# Fitting a minibinder to a Lactobacillales head decoration protein

The surface this binder covered on the Lactobacillales head decoration protein was a patch of hydrophobic strand residues, bordered by loops carrying both nonpolar and charged side chains. The binder, 73 residues long, lay against it with three helices.

Target sequence: MSEMRTFGATTQILAFVEPQVSVSVIVAAGDVQANAQGHKIIPAGTPVGGADNVLEEDGSKQVAVATDATARGVLLHDVDVTSGQGNGTMLIFGFVNLNRIPNVTIPDAVKTALDGKVTFLARN

Starting binder: SRRRLVIRLLMRRYRREFRRQLEDDPEEAEKIAEIFLRKLRNFTDEELRFFVKITLKQFPGEENSDFLREYLQ

A model of the two together, with the target as the first chain:
């Protein structure tokens, strides 16, 4: 028995399309360096945080790259922050397939901070 | 309790999803479901209500949706 879903059937970094909970965020550029094409890109899977209450449904919450216990989720997609910030989607609950984010390192402090909400695993 | 029943209903829905996505490996699907159950049991009531809201949006034909909506109150 199939049911309609709000999110697409497959997101690149997810181990499972469902369950997931994601919220809209504004992602600050921080210290991201421009690539050869002059774009500042924060890759999918990058941990982010700095929002006080991630459960608010206000899409204006600003987050930044987080490498410590302040992490509250991970980006579902690459975010172009060349202008100083960019619109993103932060996964706050779900299962991330580490095989889909080989260029992103998830620090142990982040794994601990997200334990119980975002699960990191490897899946074929 | 109402929380316990809500978690049971969510698990019924998401166990089906894990099995669908892991149809070649039902033992693994059950292991993932167990991990998910442990995480749900650790949610605050606010987090659980938010998750119920998202589940109803994702699965509009969910059985017992009236009970789940009442939990959002």
């Amino acid at each position: 028995m199939s049911e309609m879903r709000t999110f697409g059937a497959t997101t690149q970094i997810l181990a499972f399309v469902e369950p997931q909970v994601s919220v809209s965020v504004i992602v600050a550029a921080g210290d991201v360096q421009a690539n050869a094409q002059g774009h500042k890109i924060i890759p999918a899977g990058t941990p982010v945080g700095g929002a006080d209450n991630v459960l608010e449904e206000d899409g204006s919450k600003q987050v930044a790259v987080a490498t410590d216990a302040t992490a509250r989720g991970v980006l579902l997609h690459d975010v172009d922050v060349t202008s100083g910030q960019g619109n993103g989607t932060m996964l706050i609950f779900g299962f991330v397939n580490l095989n889909r984010i080989p260029n992103v390192t998830i620090p142990d402090a982040v794994k601990t901070a997200l334990d119980g909400k975002v699960t990191f695993l490897a899946r074929n | 309790s109402r929380r316990r029943l809500v978690i049971r209903l969510l698990m019924r829905r998401y166990r089906r999803e894990f099995r669908r996505q892991l149809e070649d490996d039902p033992e693994e699907a059950e292991k993932i479901a167990e991990i998910f159950l442990r995480k749900l049991r650790n949610f605050t009531d606010e987090e659980l209500r938010f998750f119920v809201k998202i589940t109803l949006k994702q699965f509009p034909g969910e059985e017992n949706s009236d009970f789940l909506r009442e939990y959002l109150q």

Nothing was assayed, so every structure and every effect on binding here is a model's prediction. Each step mutated the parent, meaning the best design up to that point, and all mutations were in the binder.

## Helices 1 and 3 and the target loops

Step 1 combined Arg13→Gln and Gln58→Tyr, giving a binder predicted to be looser than the parent. Arg13 had made no steady contact, whereas Gln58 on helix 3 had hydrogen-bonded to the backbone of target Thr6 and touched target Glu18. Losing that bond may have mattered, but the variant could not be placed reliably on the target.

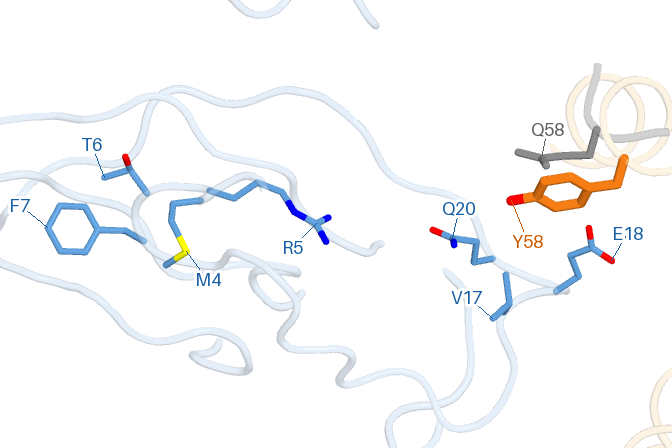
Gln58→Tyr near target Thr6 and Glu18, with the old side chain in gray, the new one in orange and target residues in blue. Dashes in these pictures mark polar contacts in a single prediction; the text follows the consensus of the predictions, so the two can differ.

In step 2, grafting Phe18→Trp, Gln21→Ile and Phe36→Leu onto the parent loosened its modelled grip. Both phenylalanines had rested on target Pro19 and Phe95, while Gln21 had hydrogen-bonded to the backbone of target Val17 and Glu18, which an isoleucine side chain cannot do. No dependable pose emerged to help divide the blame.

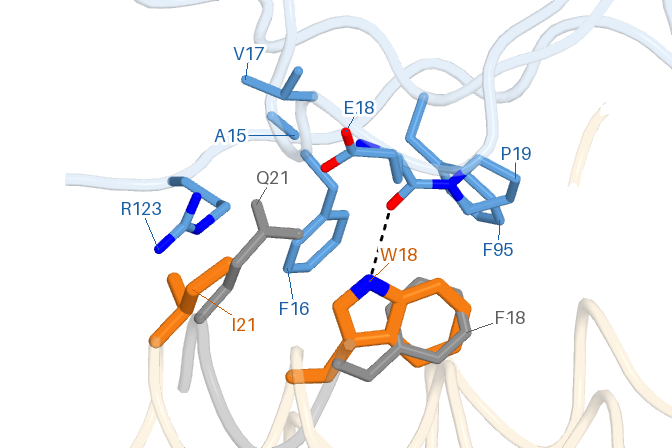
Phe18→Trp and Gln21→Ile beside target Phe16, Val17, Glu18, Pro19 and Phe95.

The Tyr14→Leu, Phe51→Lys mutant of step 3 was expected to bind far less avidly than the parent. Tyr14 had covered target Glu18 and Pro19, and Phe51 had sat among target Pro19, Val21 and Phe93. The new pose was uncertain, but burying a charge among those nonpolar residues would plausibly be costly.

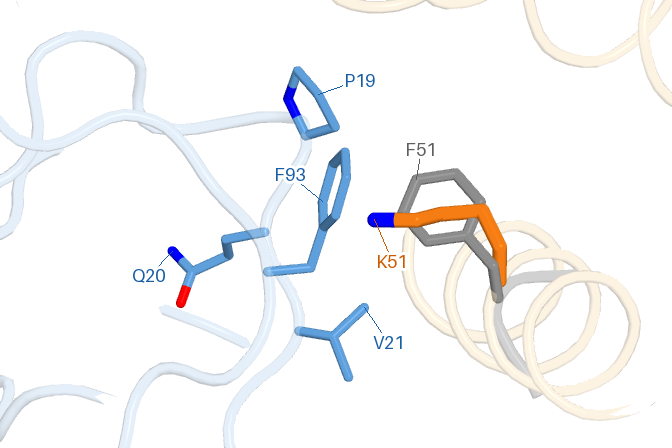
Phe51→Lys, with the variant laid onto the parent's pose, near target Pro19, Val21 and Phe93.

Step 4 examined Leu22→Ile with Phe51→Leu, and the result was a predicted loss of binding. Leu22, in the loop after helix 1, had touched target Phe16 and Arg123. Both replacements were still hydrophobic, suggesting that shape or size mattered at one site or both, although the variant had no trustworthy pose.

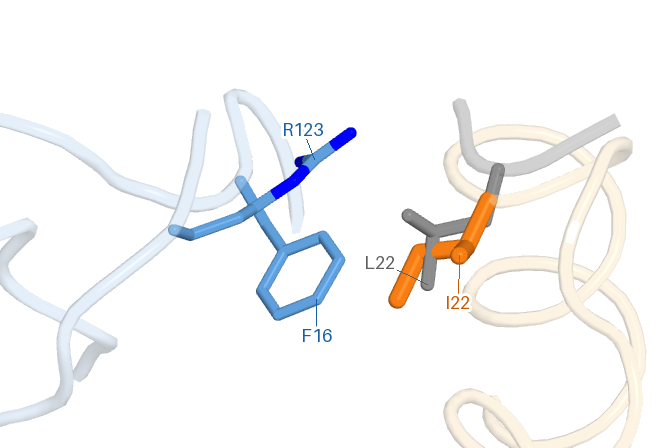
Leu22→Ile next to target Phe16 and Arg123.

Step 5 altered helix 3 by Glu46→Asp and Phe50→Tyr, and the computed grip was greatly loosened. Both original residues had leaned on target Leu55, with Phe50 also reaching target Val21. Aspartate has less reach and tyrosine adds a hydroxyl that needs a partner, but without a reliable pose either explanation remained a guess.

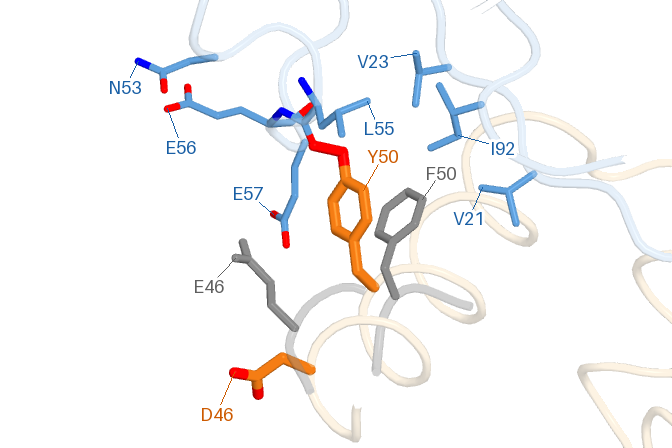
Phe50→Tyr and Glu46→Asp near target Val21, Val23, Leu55 and Ile92.

## The aromatic patch and its borders

In step 6, incorporating Glu17→Ser and Ile32→Trp boosted predicted affinity by a large margin. Ile32 on helix 2 had contacted target Phe16 and Phe95, and the broader tryptophan ring kept both while extending to target Leu121. On helix 1, Glu17 had only grazed target Glu18, a like charge, whereas serine sat against it and formed a hydrogen bond.

Better nonpolar coverage and relief of repulsion could both have contributed. Elsewhere, binder Phe50 gained target Glu56 and Ile92, binder Lys57 paired with target Glu57, and binder Lys39 lost its salt bridge to target Asp115. This variant replaced the starting design as the parent.

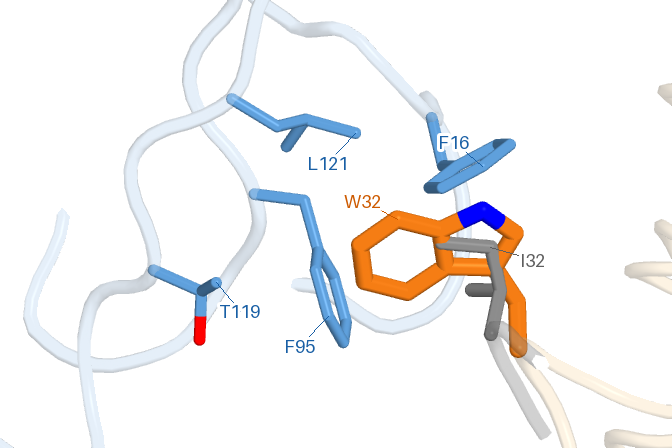
Ile32→Trp among target Phe16, Phe95, Thr119 and Leu121.

Step 7 paired Phe36→Ile with Gln58→Tyr, and the binder was predicted to be far looser than the parent. Isoleucine on helix 2 kept target Pro19 and Phe95 but lost target Phe93, while Tyr58 merely brushed target Ser22. Binder Phe18 and Phe51 also lost contacts, so the disturbance may have spread across the patch.

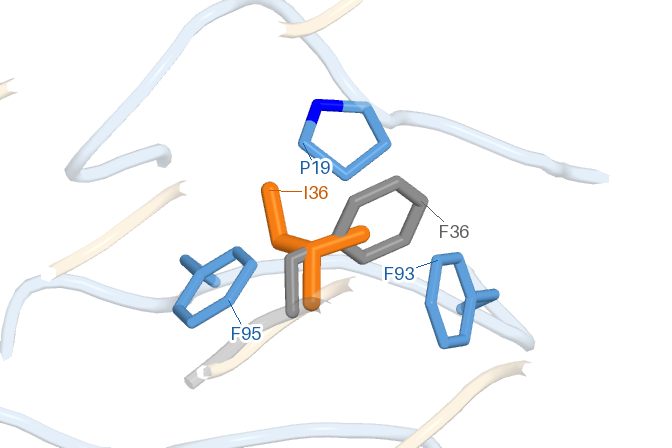
Phe36→Ile facing target Pro19, Phe93 and Phe95.

Putting Tyr14→Arg, Phe43→Asp and Glu47→Phe onto the parent in step 8 sharply weakened its modelled hold. The binder's loop residue Phe43 had lain against target Phe93 and Lys117, Glu47 had formed a salt bridge with that lysine, and Tyr14 had touched target Pro19. Each mutation exchanged aromatic and charged character, and no convincing bound arrangement was found.

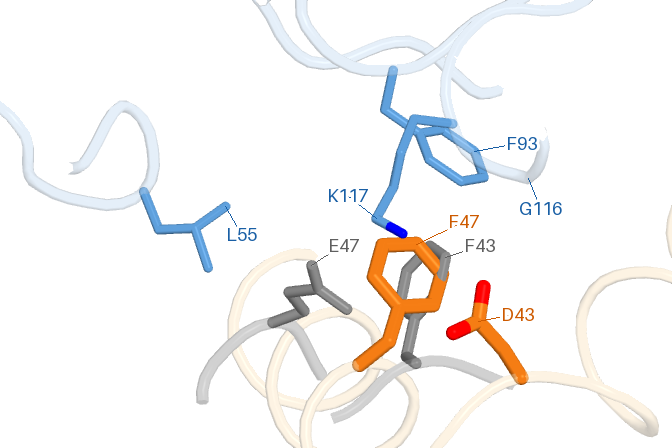
Glu47→Phe and Phe43→Asp near target Leu55, Phe93 and Lys117.

The step 9 mutant, Phe36→Glu with Glu46→Asn, was expected to bind much less avidly than the parent. Glu36 still touched target Pro19 and Phe93 but gave up target Phe95, and Asn46 let go of target Leu55. A carboxylate on a nonpolar patch was a likely liability, though the lost packing at position 46 may have added to it.

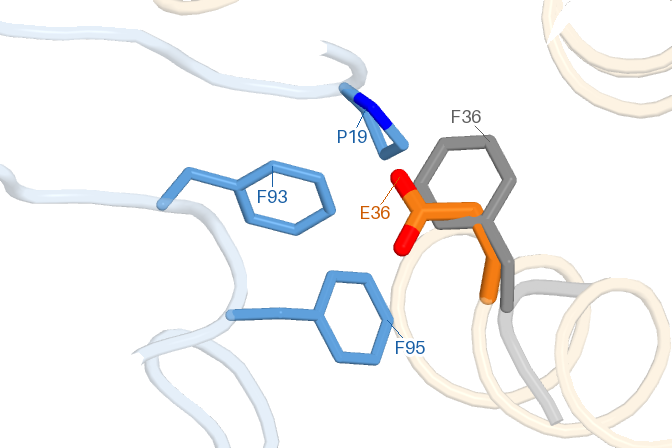
Phe36→Glu beside target Pro19, Phe93 and Phe95.

Step 10 tested Gln21→Glu with Phe36→Tyr and returned a large loss in computed binding. Glu21 gained a salt bridge to target Arg123 but lost the hydrogen bond to the backbone of target Glu18, perhaps because glutamate lacks the amide's donor group. Tyr36 lost target Phe93, and binder Ser17 lost its hydrogen bond to target Glu18. The new ion pair apparently could not compensate.

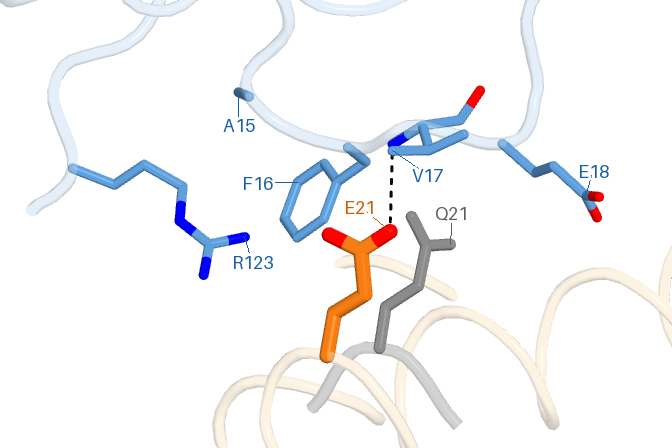
Gln21→Glu near target Phe16, Val17, Glu18 and Arg123.

Step 11 changed the binder by Phe36→Val and Lys57→Ser, and its predicted grip stayed about the same. Valine retained target Pro19, Phe93 and Phe95, so a ring at position 36 seemed dispensable in this setting. Ser57 gave up the salt bridge to target Glu57, while binder Ile54 reached target Val23 and binder Gln58 bonded to the backbone of target Ser22. Gains and losses may have cancelled, and the parent was kept.

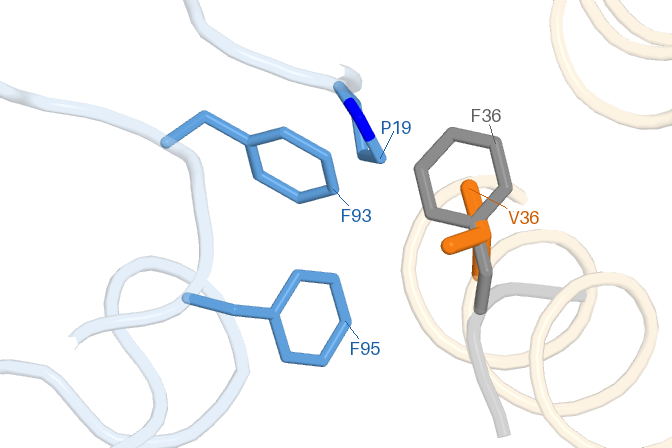
Phe36→Val with target Pro19, Phe93 and Phe95.

Introducing Trp32→Tyr and Lys39→Ala in step 12 reduced predicted affinity. Tyrosine met the same target residues as tryptophan, though with a smaller ring. Alanine kept only target Gly116, losing lysine's packing against target Phe93 and Thr119 and its hydrogen bond to the latter. Either change on helix 2 could have been responsible.

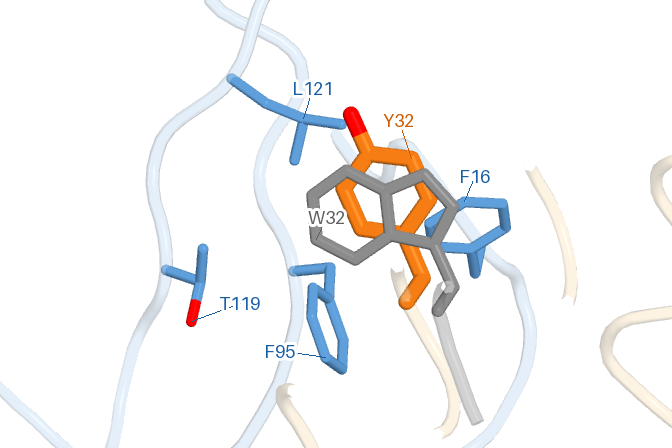
Trp32→Tyr among target Phe16, Phe95, Thr119 and Leu121.

With Phe18→Met and Glu46→Asp, the step 13 binder was modelled as far looser than the parent. Methionine still reached target Phe16, Pro19 and Phe95, Asp46 scarcely met target Leu55, and binder Phe51 lost target Pro19. These modest contact changes did not explain so large a drop.

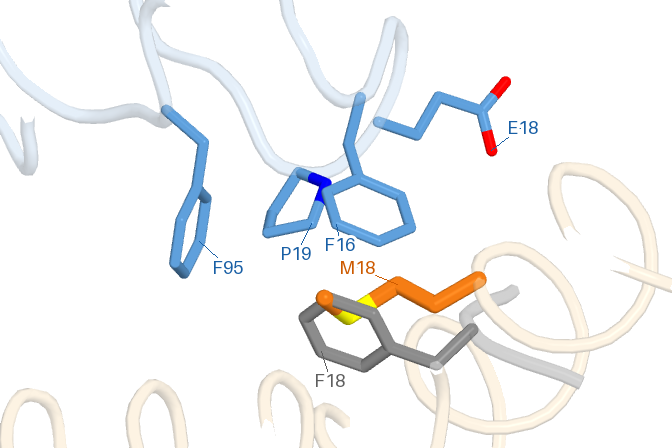
Phe18→Met beside target Phe16, Pro19 and Phe95.

In step 14, grafting Phe18→His and Glu47→Met onto the parent greatly loosened its predicted grip. Histidine brought a smaller, more polar ring to a hydrophobic site, and methionine could not replace the salt bridge to target Lys117. Both were plausible causes, but the variant's placement was too uncertain to check them.

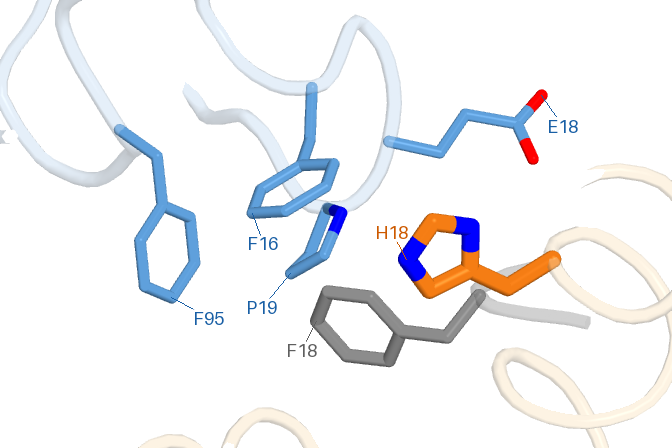
Phe18→His, with the variant laid onto the parent's pose, near target Phe16, Pro19 and Phe95.

## The charged rim and the packing beside it

The Lys39→Asn, Asn42→Lys mutant of step 15 was expected to bind more avidly than the parent. Asn39 no longer reached target Phe93, but kept the contact with target Gly116 and the hydrogen bond to target Thr119. Position 42, previously without a steady partner, now formed a salt bridge with target Asp115, and binder Glu47 gained target Leu55.

The exchange seemed to put helix 2's positive charge in a more useful place while preserving the hydrogen bond that alanine had lost. Both mutations were carried forward.

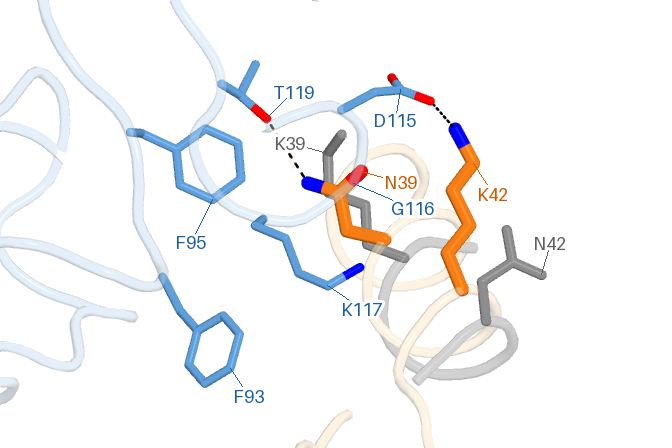
Lys39→Asn and Asn42→Lys near target Asp115, Gly116 and Thr119.

Step 16 examined Glu23→Gly, Ile35→Val and Lys57→Arg, and the result was a predicted gain over the parent. Val35 settled against target Phe95, which isoleucine had only skimmed. Arg57 maintained the salt bridge to target Glu57, and loop position 23 had no steady target contact before or after. A closer fit of helix 2 was one possible cause, but no mutation was isolated. This variant became the parent.

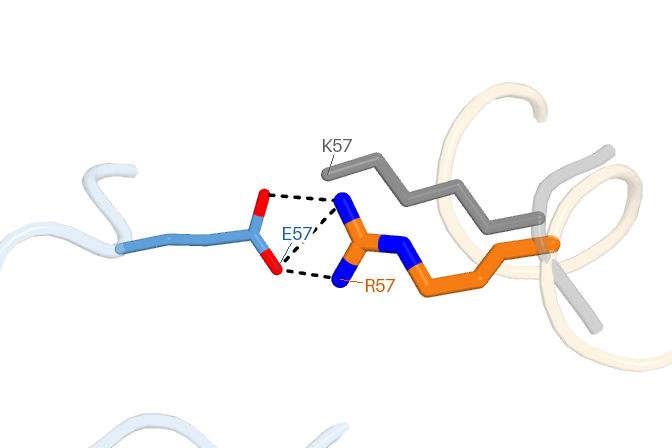
Binder Lys57→Arg opposite target Glu57.

Step 17 altered the binder by Phe18→Met, Phe36→Tyr and Arg57→Tyr, and its computed grip was much weakened. This time Met18 held only target Phe16, losing target Pro19 and Phe95. Tyr36 kept its predecessor's partners, but Tyr57 forfeited the salt bridge to target Glu57. Losses at both the centre and the rim probably contributed.

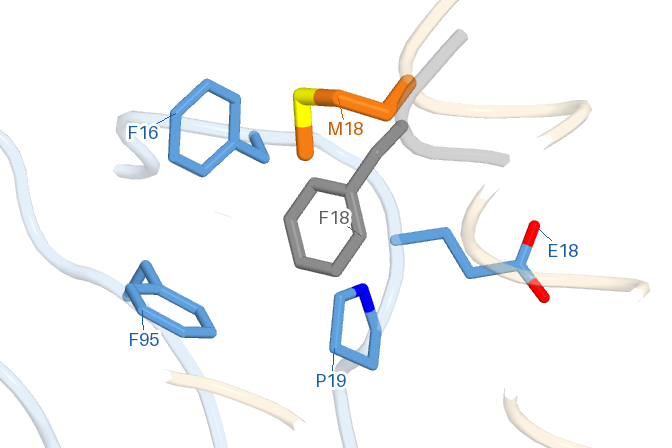
Phe18→Met near target Phe16, Glu18, Pro19 and Phe95.

In step 18, incorporating Trp32→Met, Glu46→Asp and Glu47→Leu lowered predicted affinity. Met32 kept target Phe16 but lost target Phe95 and Leu121, and Asp46 hardly reached target Leu55. Leu47 still touched target Lys117, but without the salt bridge or the contacts with target Leu55 and Phe93. New packing by binder Phe36 and Asn39 against target Phe93 apparently fell short of making up for this.

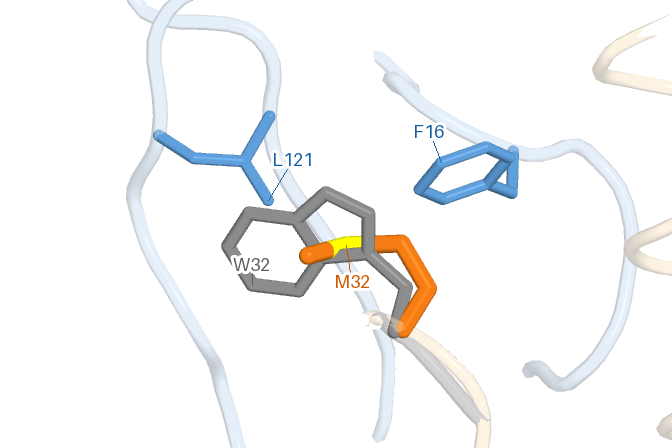
Trp32→Met, with the parent laid onto the new pose, beside target Phe16 and Leu121.

## The whole interface

The best design came from step 16 and was predicted to bind far better than the start, with a confidently modelled interface. It carried Glu17→Ser, Glu23→Gly, Ile32→Trp, Ile35→Val, Lys39→Asn, Asn42→Lys and Lys57→Arg.

Final binder: SRRRLVIRLLMRRYRRSFRRQLGDDPEEAEKWAEVFLRNLRKFTDEELRFFVKITLRQFPGEENSDFLREYLQ

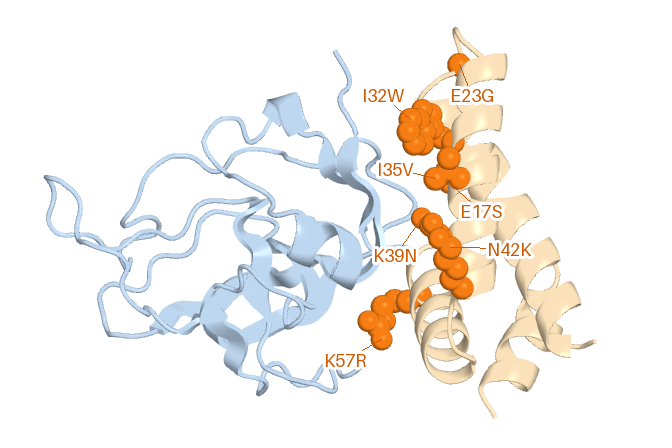
The final complex, with the target in pale blue, the binder in pale orange and side chains that differ from the start as orange spheres.

Because every step combined mutations, the preferences at individual positions remained inferences. At the centre, the predictions favored broad nonpolar coverage: binder Phe18 and Trp32 over target Phe16 and Phe95, supported by binder Val35 and Phe36, with binder Phe43, Phe50 and Phe51 covering the area around target Val21 and Phe93. Position 36 tolerated valine in one combination, whereas variants with leucine, isoleucine, tyrosine or glutamate there all fared worse.

Around the edge, the predictions favored polar side chains with specific partners. Binder Ser17 and Gln21 hydrogen-bonded to the target's Val17–Glu18 stretch, and binder Asn39 to target Thr119. Charges were complementary, with binder Lys42 at target Asp115, binder Glu47 at target Lys117, and binder Lys53 and Arg57 at target Glu57. The predictions argued against putting charges at binder positions 36, 43 or 51, replacing Phe18, shrinking Trp32, shortening Glu46, or giving up the amide of Gln21 or the negative charge of Glu47.